The target is a GerMN domain-containing protein from Paenibacillus, and the sequence used here may represent just one domain of it.

Target sequence: MWKDEIILNKLEVSHGNIILDLHVPPTALLGSGGEQFAIEALKHTFFQFGEVSSIELLVDGEHKESLMGHIDLERPMIRNEDREH

The site combines a helical surface, including target F37, A41, L42, T45 and F46, with strand residues such as L8, L11, L20 and L22. It is largely hydrophobic, with the acidic D4, E5 and E51 in the target's loops.

The starting design is a 94-residue minibinder: LSEKEKKFILALQGLMGVLFNQLLRRPKADEKIAMKIVQFMLSALQGGYSEKLLNEIVRDVKKEDPKIIEKGLEYAKNYPKVLKIFEKAIKKNQ

The two are predicted to dock like this:
Amino acid sequence: MWKDEIILNKLEVSHGNIILDLHVPPTALLGSGGEQFAIEALKHTFFQFGEVSSIELLVDGEHKESLMGHIDLERPMIRNEDREH
Amino acid sequence: LSEKEKKFILALQGLMGVLFNQLLRRPKADEKIAMKIVQFMLSALQGGYSEKLLNEIVRDVKKEDPKIIEKGLEYAKNYPKVLKIFEKAIKKNQ
């Protein structure tokens, strides 16, 4: 089957830091536009809450340069207004 | 994905984020519920979502604290398509 989901392996929340350990099957890979949207959507969703300070993404327990090979992952992700100025 | 579809997904994500945040503010939050919420969010990023998983999340969150459902409704009022979906899941779990 072609339908594959990004799977959450582990969730950790501590002191405003959210750690998501993901499994990204080869058939769940998106193009660069889709990957960019996914990253921005995660940031938008979690950072709407003032107590969330950072998001760390792991892929199968490891720090990867990118989630799907297109967009460099920040380590950790922080609010856009805190970094992209 | 179209811009309309992206906006819908972001609004649905925002609802899940509200539930997630309200749940984790509780002293004894059930980690399994939190993981279901994040799994739903991840699946929605791929352009679809599971109504079954949404129904499970609503059931579990309502059992944990019905006030969290109320907070979700407050958020969803700004997003008619999301509100309709959320209300359907709430009604199914009454």
């Amino acid at each position: 089957m072609w339908k594959d989901e990004i799977i959450l392996n582990k969730l950790e929340v501590s002191h405003g830091n959210i750690i998501l350990d993901l499994h990204v099957p080869p058939t769940a890979l998106l193009g660069s536009g889709g990957e960019q949207f996914a990253i921005e959507a995660l940031k938008h969703t979690f950072f709407q809450f003032g107590e969330v300070s950072s998001i760390e993404l792991l892929v199968d327990g490891e720090h990867k340069e990118s989630l799907m090979g297109h967009i460099d992952l920040e380590r950790p992700m922080i609010r856009n207004e805190d970094r992209e100025h | 994905l179209s811009e309309k579809e992206k906006k819908f997904i972001l609004a649905l994500q925002g609802l899940m984020g509200v539930l997630f945040n309200q749940l984790l503010r509780r002293p004894k939050a059930d980690e399994k519920i939190a993981m279901k919420i994040v799994q739903f969010m991840l699946s929605a990023l791929q352009g679809g979502y599971s109504e079954k998983l949404l129904n499970e999340i609503v059931r579990d969150v309502k059992k944990e604290d019905p006030k969290i459902i109320e907070k979700g409704l407050e958020y969803a009022k700004n997003y008619p398509k999301v509100l309709k979906i959320f209300e359907k899941a709430i009604k199914k779990n009454q």

Its first helix runs from target F37 toward F49 and E51, while its second touches both the strands and the helical surface. Each round makes one or more swaps in the parent, the best design so far. All structures and outcomes here are computed predictions, and none has been checked by experiment.

## Round 1: R25E, L42I, S43P

These swaps are predicted to weaken binding greatly. In the parent, R25 forms a salt bridge with target E51, L42 rests against target I6, L8 and L22, and S43 hydrogen-bonds to target E5. The variant cannot be placed reliably on the target. Proline may disrupt helix 2, since it lacks a backbone amide hydrogen, but no swap is tested separately here. The parent stays.

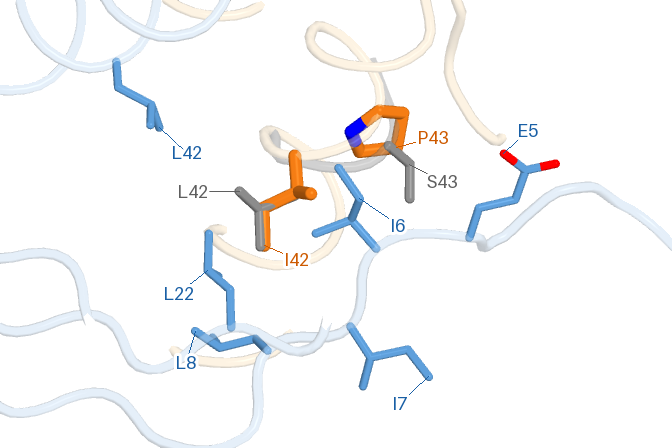
Binder L42I and S43P near target E5, I6, L8 and L22, with old side chains gray, new ones orange and target residues blue. Each close-up shows one of several predicted models, with close polar atoms joined by dashes; only those that persist from model to model count as bonds in the text.

## Round 2: K6R, Q39S, L42A

This variant underperforms badly in silico and is dropped. Binder K6 lies against target F37, and binder Q39 hydrogen-bonds to the backbone of target I6 and L8. No dependable complex emerges after the swaps. Serine may be too short to reach that backbone, and alanine would fill much less hydrophobic space than leucine.

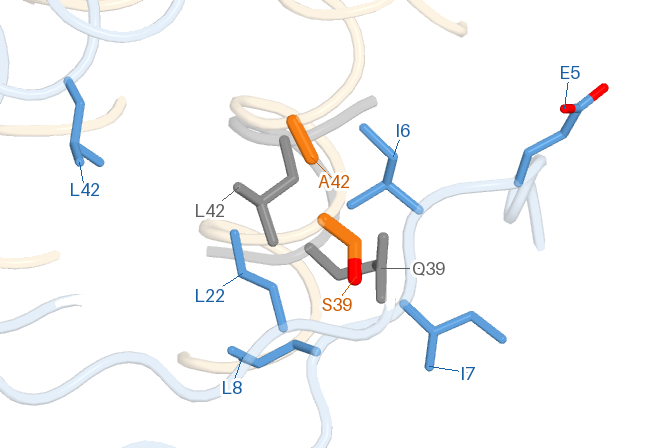
Binder L42A and Q39S beside target I6, L8 and L22.

## Round 3: N21H, I33L, L45I

Together these swaps are predicted to strengthen binding. On helix 1, H21 keeps asparagine's contact with target F49 and adds packing and a hydrogen bond to target E51. On helix 2, I45 retains target A38 and L42 and also reaches A41, while binder position 33 has no lasting contact before or after. Binder M35 also gains target K10.

Histidine's polar ring suits aromatic and acidic neighbours, and isoleucine's branching may fit the target helix, but neither can be credited alone. All three swaps enter the new parent.

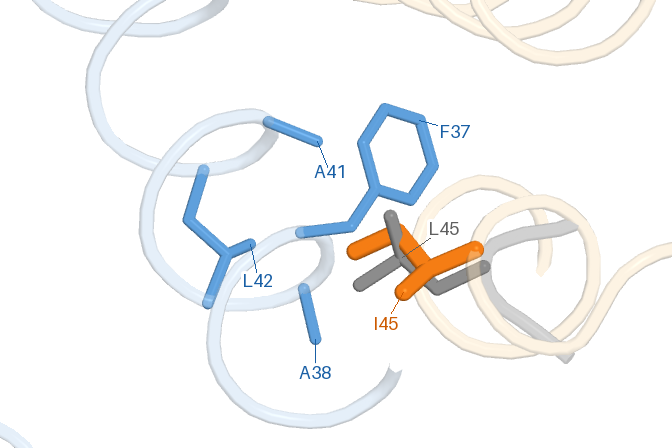
Binder L45I with target F37, A38, A41 and L42.

## Round 4: V18I, H21S, Q39R

Binding is predicted to weaken sharply, so the parent stands. Binder V18 only grazes target Q48 and F49, whereas H21 and Q39 both make hydrogen bonds across the interface. The variant's placement is uncertain. Serine may fall short of target E51, and arginine may be too long for glutamine's place beside the target backbone.

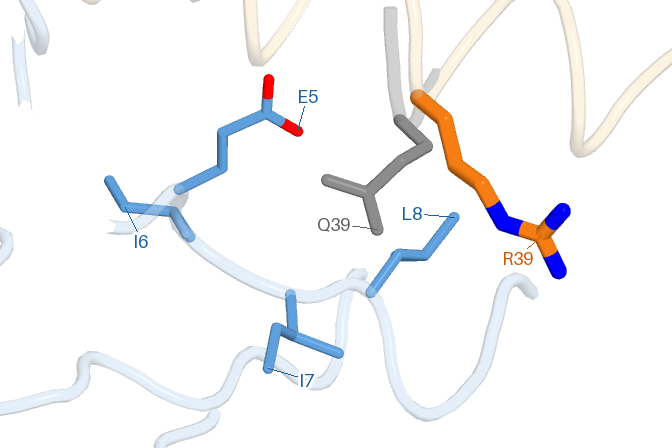
Binder Q39R beside target E5, I6, I7 and L8.

## Round 5: K6H, L10V, M35L

The combination underperforms by a wide margin in silico and is discarded. In the parent, K6 and L10 share target F37, L10 also meets target A41 and H44, and M35 lies across target L8, K10 and L11. There is no trustworthy structure to compare. A shorter valine or a branched leucine could spoil the fit even though both remain hydrophobic.

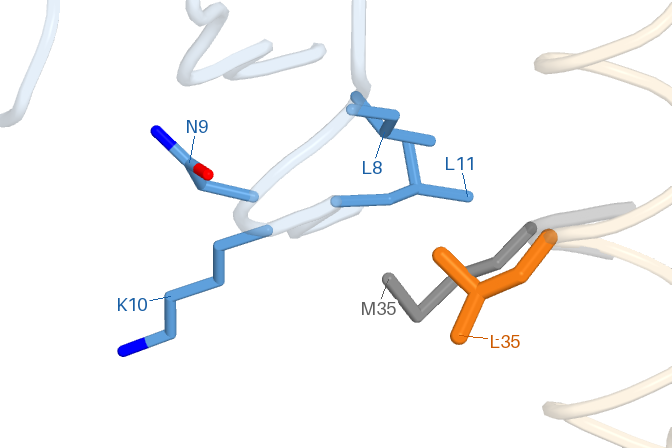
Binder M35L with target L8, N9, K10 and L11.

## Round 6: I9V, L24D, Q46N

These swaps are predicted to weaken binding and are not kept. Binder V9 still meets target F37, but D24 only brushes target V13, where leucine made a hydrophobic contact. The shorter N46 keeps a hydrogen bond to the backbone of target D4, yet loses the one to I6 and the packing against E5 and I6.

Binder Q13 gains a hydrogen bond to target T45, while binder M35 and I45 lose target K10 and A41, respectively. Reduced packing plausibly outweighs the gain.

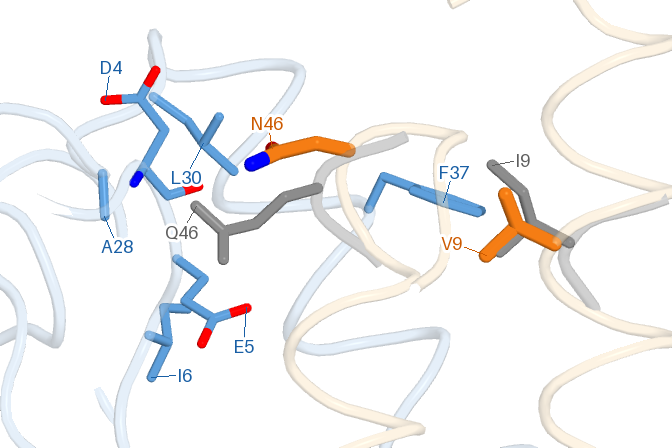
Binder Q46N and I9V with target D4, E5, I6 and F37.

## Round 7: Q13R

Q13R underperforms in silico, leaving the parent in place. Glutamine here in helix 1 lightly touches target A41 and T45, and arginine adds only a faint contact with target H44. Binder V38 gains target F46, but binder L1, K6 and I9 all lose target F37. Accommodating the long, charged side chain may shift the start of the helix.

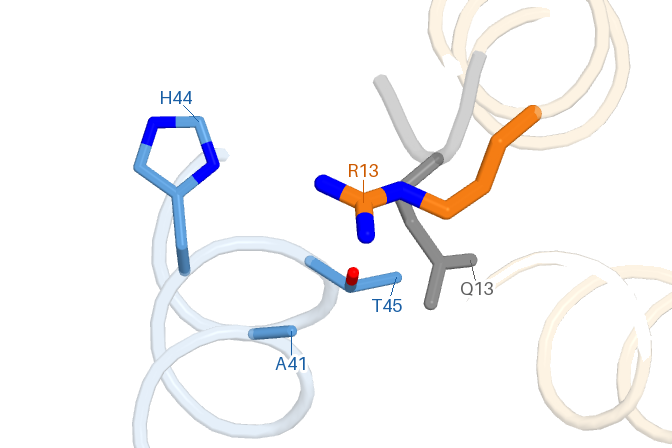
Binder Q13R near target A41, H44 and T45.

## Round 8: Q13N

With Q13N, the design outperforms its parent in silico and replaces it. Asparagine skims target T45 and Q48, where glutamine skimmed A41 and T45. A shorter amide may sit more easily against the target helix, but such light contacts do not explain the gain.

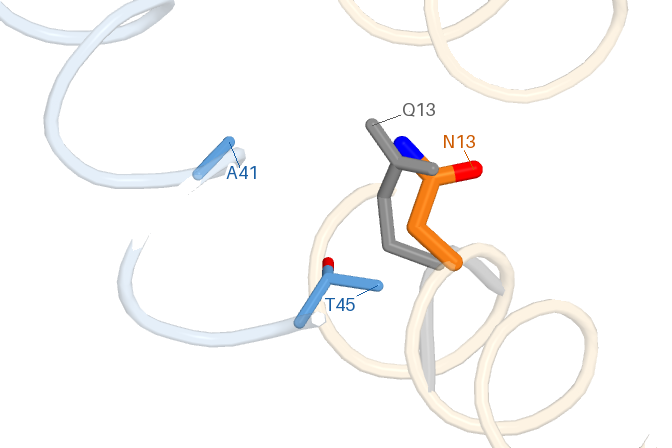
Binder Q13N near target A41 and T45.

## Round 9: L24V, I45L, E64I

Predicted binding is essentially unchanged, and the parent is retained. Binder V24 has less contact with target V13, L45 gives up target A41, and position 64 in helix 3 remains without a stable partner. Binder Q46 gains a hydrogen bond to the backbone of target A28, while the links from binder R25 to target E51 and binder S43 to target E5 disappear. Leucine seems acceptable at 45, although opposing effects could be cancelling.

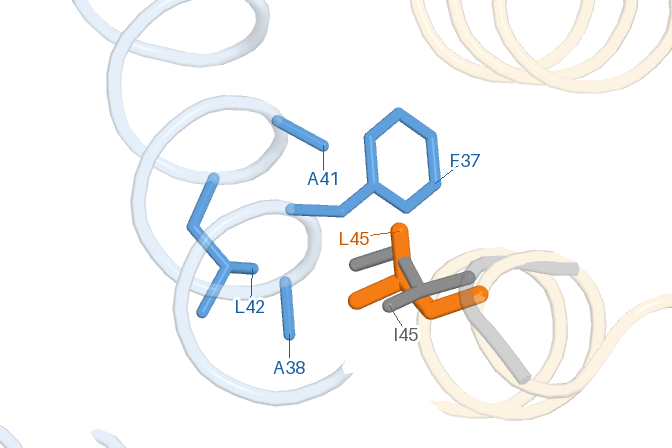
Binder I45L with target F37, A38, A41 and L42.

## Round 10: L42E

On its own, L42E is predicted to weaken binding severely and is rejected. The binder's leucine nestles against target I6, L8 and L22, whereas glutamate makes only glancing contact with I6, L20 and L22. Binder R25 also loses its salt bridge, and Q46 its packing against target E5. The likely cost is lost hydrophobic packing, plus a charge among side chains that cannot replace its bonds to water.

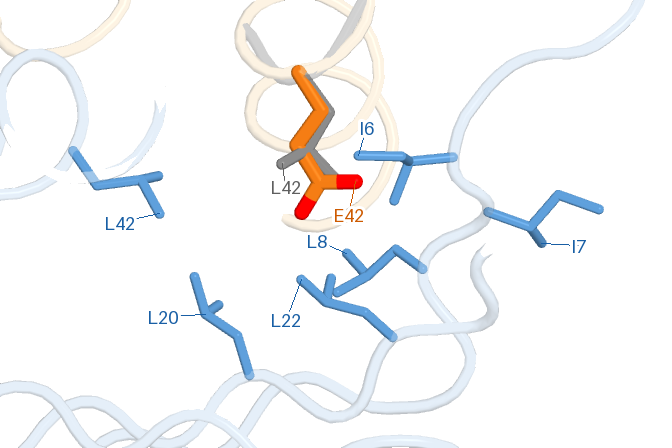
Binder L42E among target I6, L8, L20 and L22.

## Round 11: R25E

R25E performs about as well as the parent in silico and is not adopted. The salt bridge to target E51 gives way to neighbouring negative charges, perhaps tolerated because water screens them. This suggests that the large loss in round 1 owed more to L42I, S43P or both.

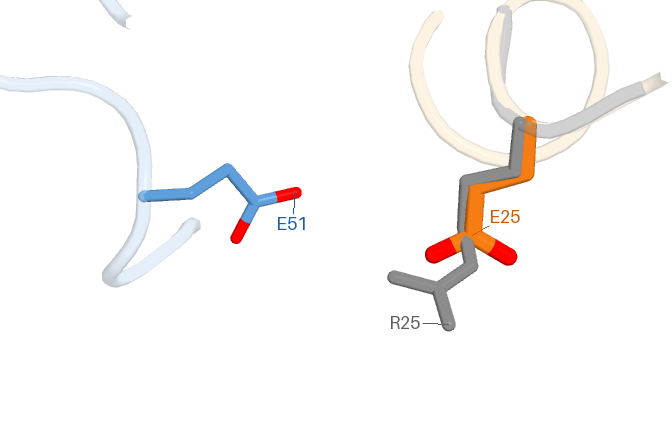
Binder R25E beside target E51.

## Round 12: G17A, M41T, L42V

This set underperforms heavily in silico and is left behind. Binder A17 sits more firmly against target T45 and F49 than glycine did. However, T41 loses methionine's contact with target F46 and scarcely reaches T45, and V42 loses target L8.

Binder V38 picks up target F46, but the backbone of binder G14 loses its hydrogen bond to target Q48, and binder V18 leaves target F49. The smaller helix 2 residues probably underfill the interface, and alanine may also nudge helix 1.

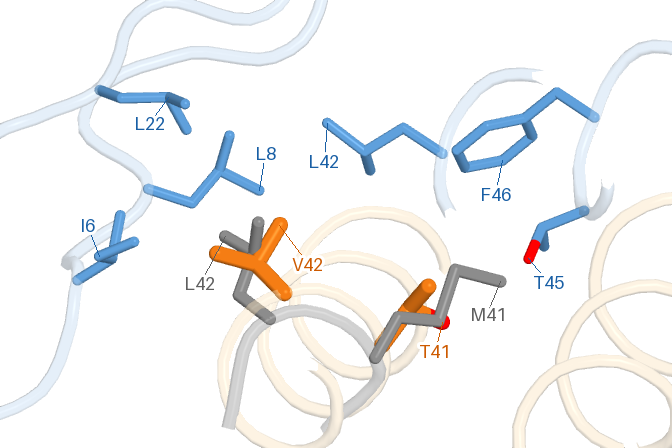
Binder L42V and M41T with target I6, L8, L22, T45 and F46.

## Round 13: G17D, Q39I, S43R

Much weaker binding is predicted, and the parent carries on. The variant has no reliable placement, so the explanation rests on chemistry. Isoleucine's side chain cannot reproduce the hydrogen bonds from Q39 to the target backbone. Aspartate adds bulk and charge where glycine sat near target T45 and F49, and arginine is far larger than the serine that bonded to target E5.

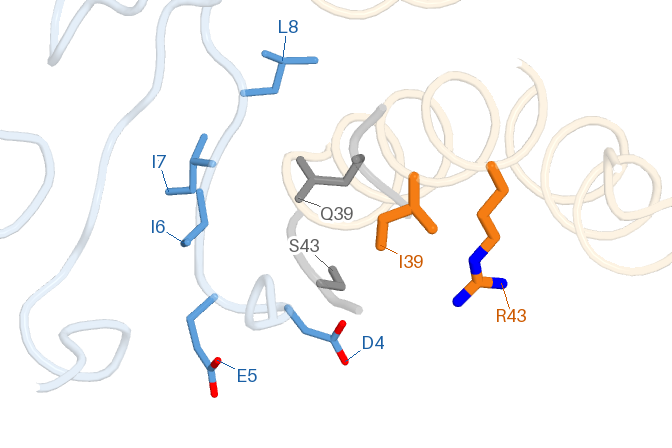
Binder Q39I and S43R near target D4, E5, I6 and L8.

## Round 14: H21N

Restoring asparagine leaves predicted binding about level, and H21 stays. In this parent, either residue contacts target F49 and hydrogen-bonds to target E51. Histidine therefore seems unnecessary for that job, and the source of the gain in round 3 remains unresolved.

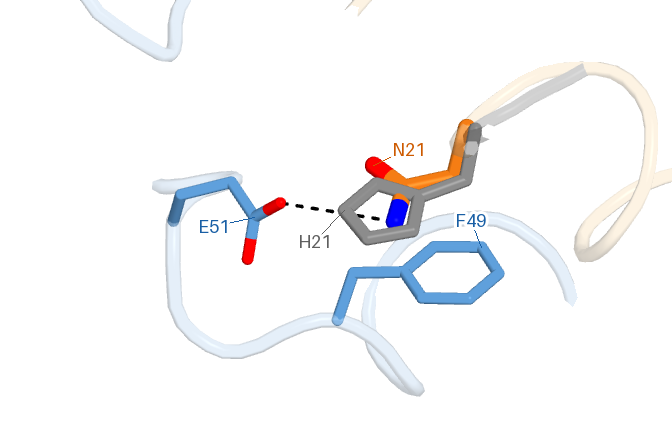
Binder H21N with target F49 and E51.

## Round 15: F20Y, A34V, M41H

In silico, this variant greatly underperforms and is set aside. The parent's F20 touches target L11 and F46, A34 just reaches target L11, and M41 lies on target T45 and F46. The new arrangement is too uncertain to read. Tyrosine and histidine may bring unsatisfied polar groups into this hydrophobic patch, and valine could crowd it.

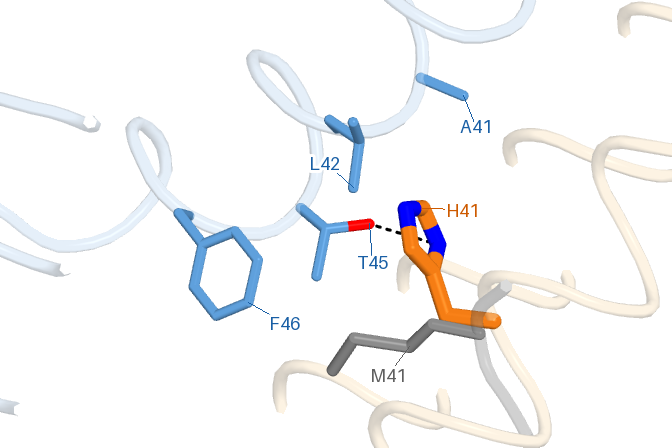
Binder M41H near target A41, L42, T45 and F46.

## Round 16: N13L

N13L roughly matches the parent in silico, so asparagine remains. Leucine turns light contact into real packing against target A41 and T45, but binder V18 loses target F49 and binder R25 its salt bridge. These changes may offset each other. Position 13 apparently does not require a polar side chain.

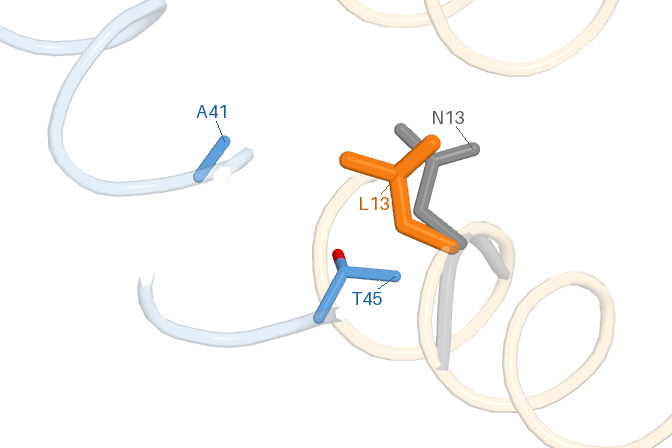
Binder N13L near target A41 and T45.

## Round 17: R25N

This swap makes little difference to predicted binding and is not carried forward. Asparagine hardly reaches target E51, so the salt bridge goes, as does the contact of binder V18 with target F49. As with R25E, the charge pair appears dispensable.

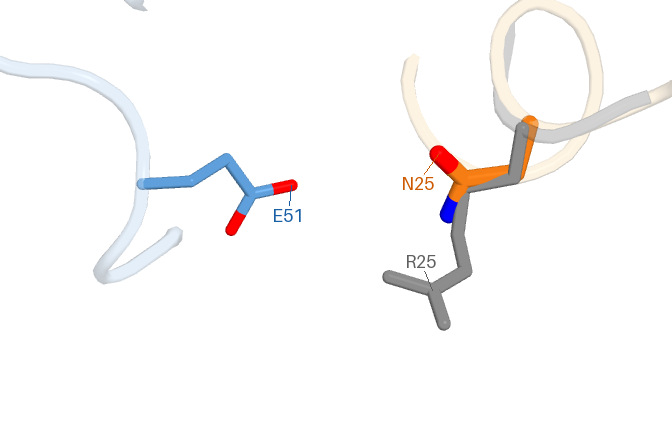
Binder R25N beside target E51.

## Round 18: F20I, M35N, V38I

The swaps are predicted to weaken binding, and the parent holds. Binder I20 loses target F46 and only brushes L11, while N35 keeps target L8 but loses K10 and L11. Binder I38 adds target L11 to valine's contacts with L8 and L20, and binder L24 slips off target V13. The extra reach at 38 probably cannot make up for the missing aromatic ring and methionine chain.

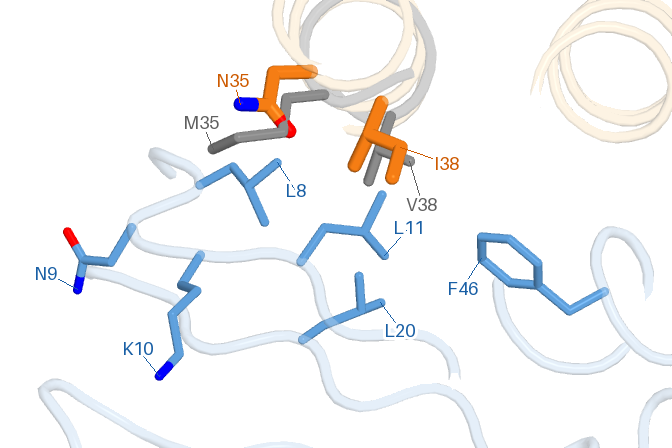
Binder V38I and M35N with target L8, K10, L11 and L20.

## The resulting design

The best design is the one from round 8, carrying Q13N, N21H, I33L and L45I. It far outperforms the starting design in silico, and its interface is predicted with confidence.

Final sequence: LSEKEKKFILALNGLMGVLFHQLLRRPKADEKLAMKIVQFMLSAIQGGYSEKLLNEIVRDVKKEDPKIIEKGLEYAKNYPKVLKIFEKAIKKNQ

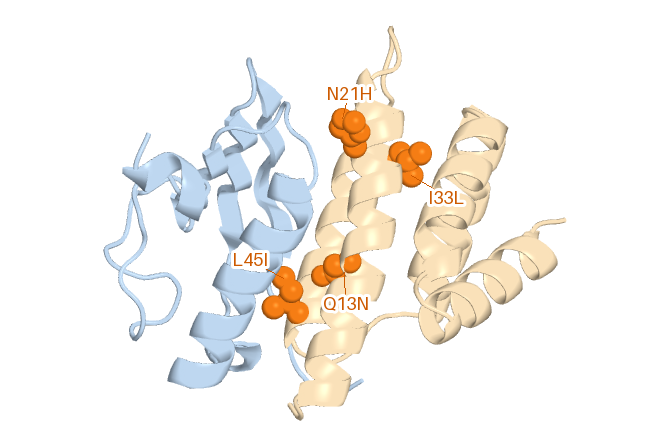
The final complex, with the target pale blue, the binder pale orange and side chains that differ from the start as orange spheres.

## What this target wants

The predictions favor a well-filled hydrophobic interface. The clearest case is leucine at binder position 42, facing target I6, L8 and L22. Around it, binder F20, M35, V38 and M41 cover target L8, L11, L20 and F46, and isoleucine or leucine at 45 meets the target helix. Binder L1, K6, I9 and L10 gather around target F37. Glutamines at binder positions 39 and 46 have the reach to hydrogen-bond to the target backbone. Apart from position 42, these preferences rest on grouped swaps or modelled contacts alone.

At binder position 13, the predictions favor asparagine or leucine over the longer glutamine and arginine. Position 21 accepts histidine or asparagine, and position 25 tolerates a positive, neutral or negative side chain.

Above all, the predictions argue against an acidic residue at binder position 42. Less directly, they discourage shrinking the central hydrophobic residues or making them polar, replacing the backbone-binding glutamines, and putting proline in helix 2.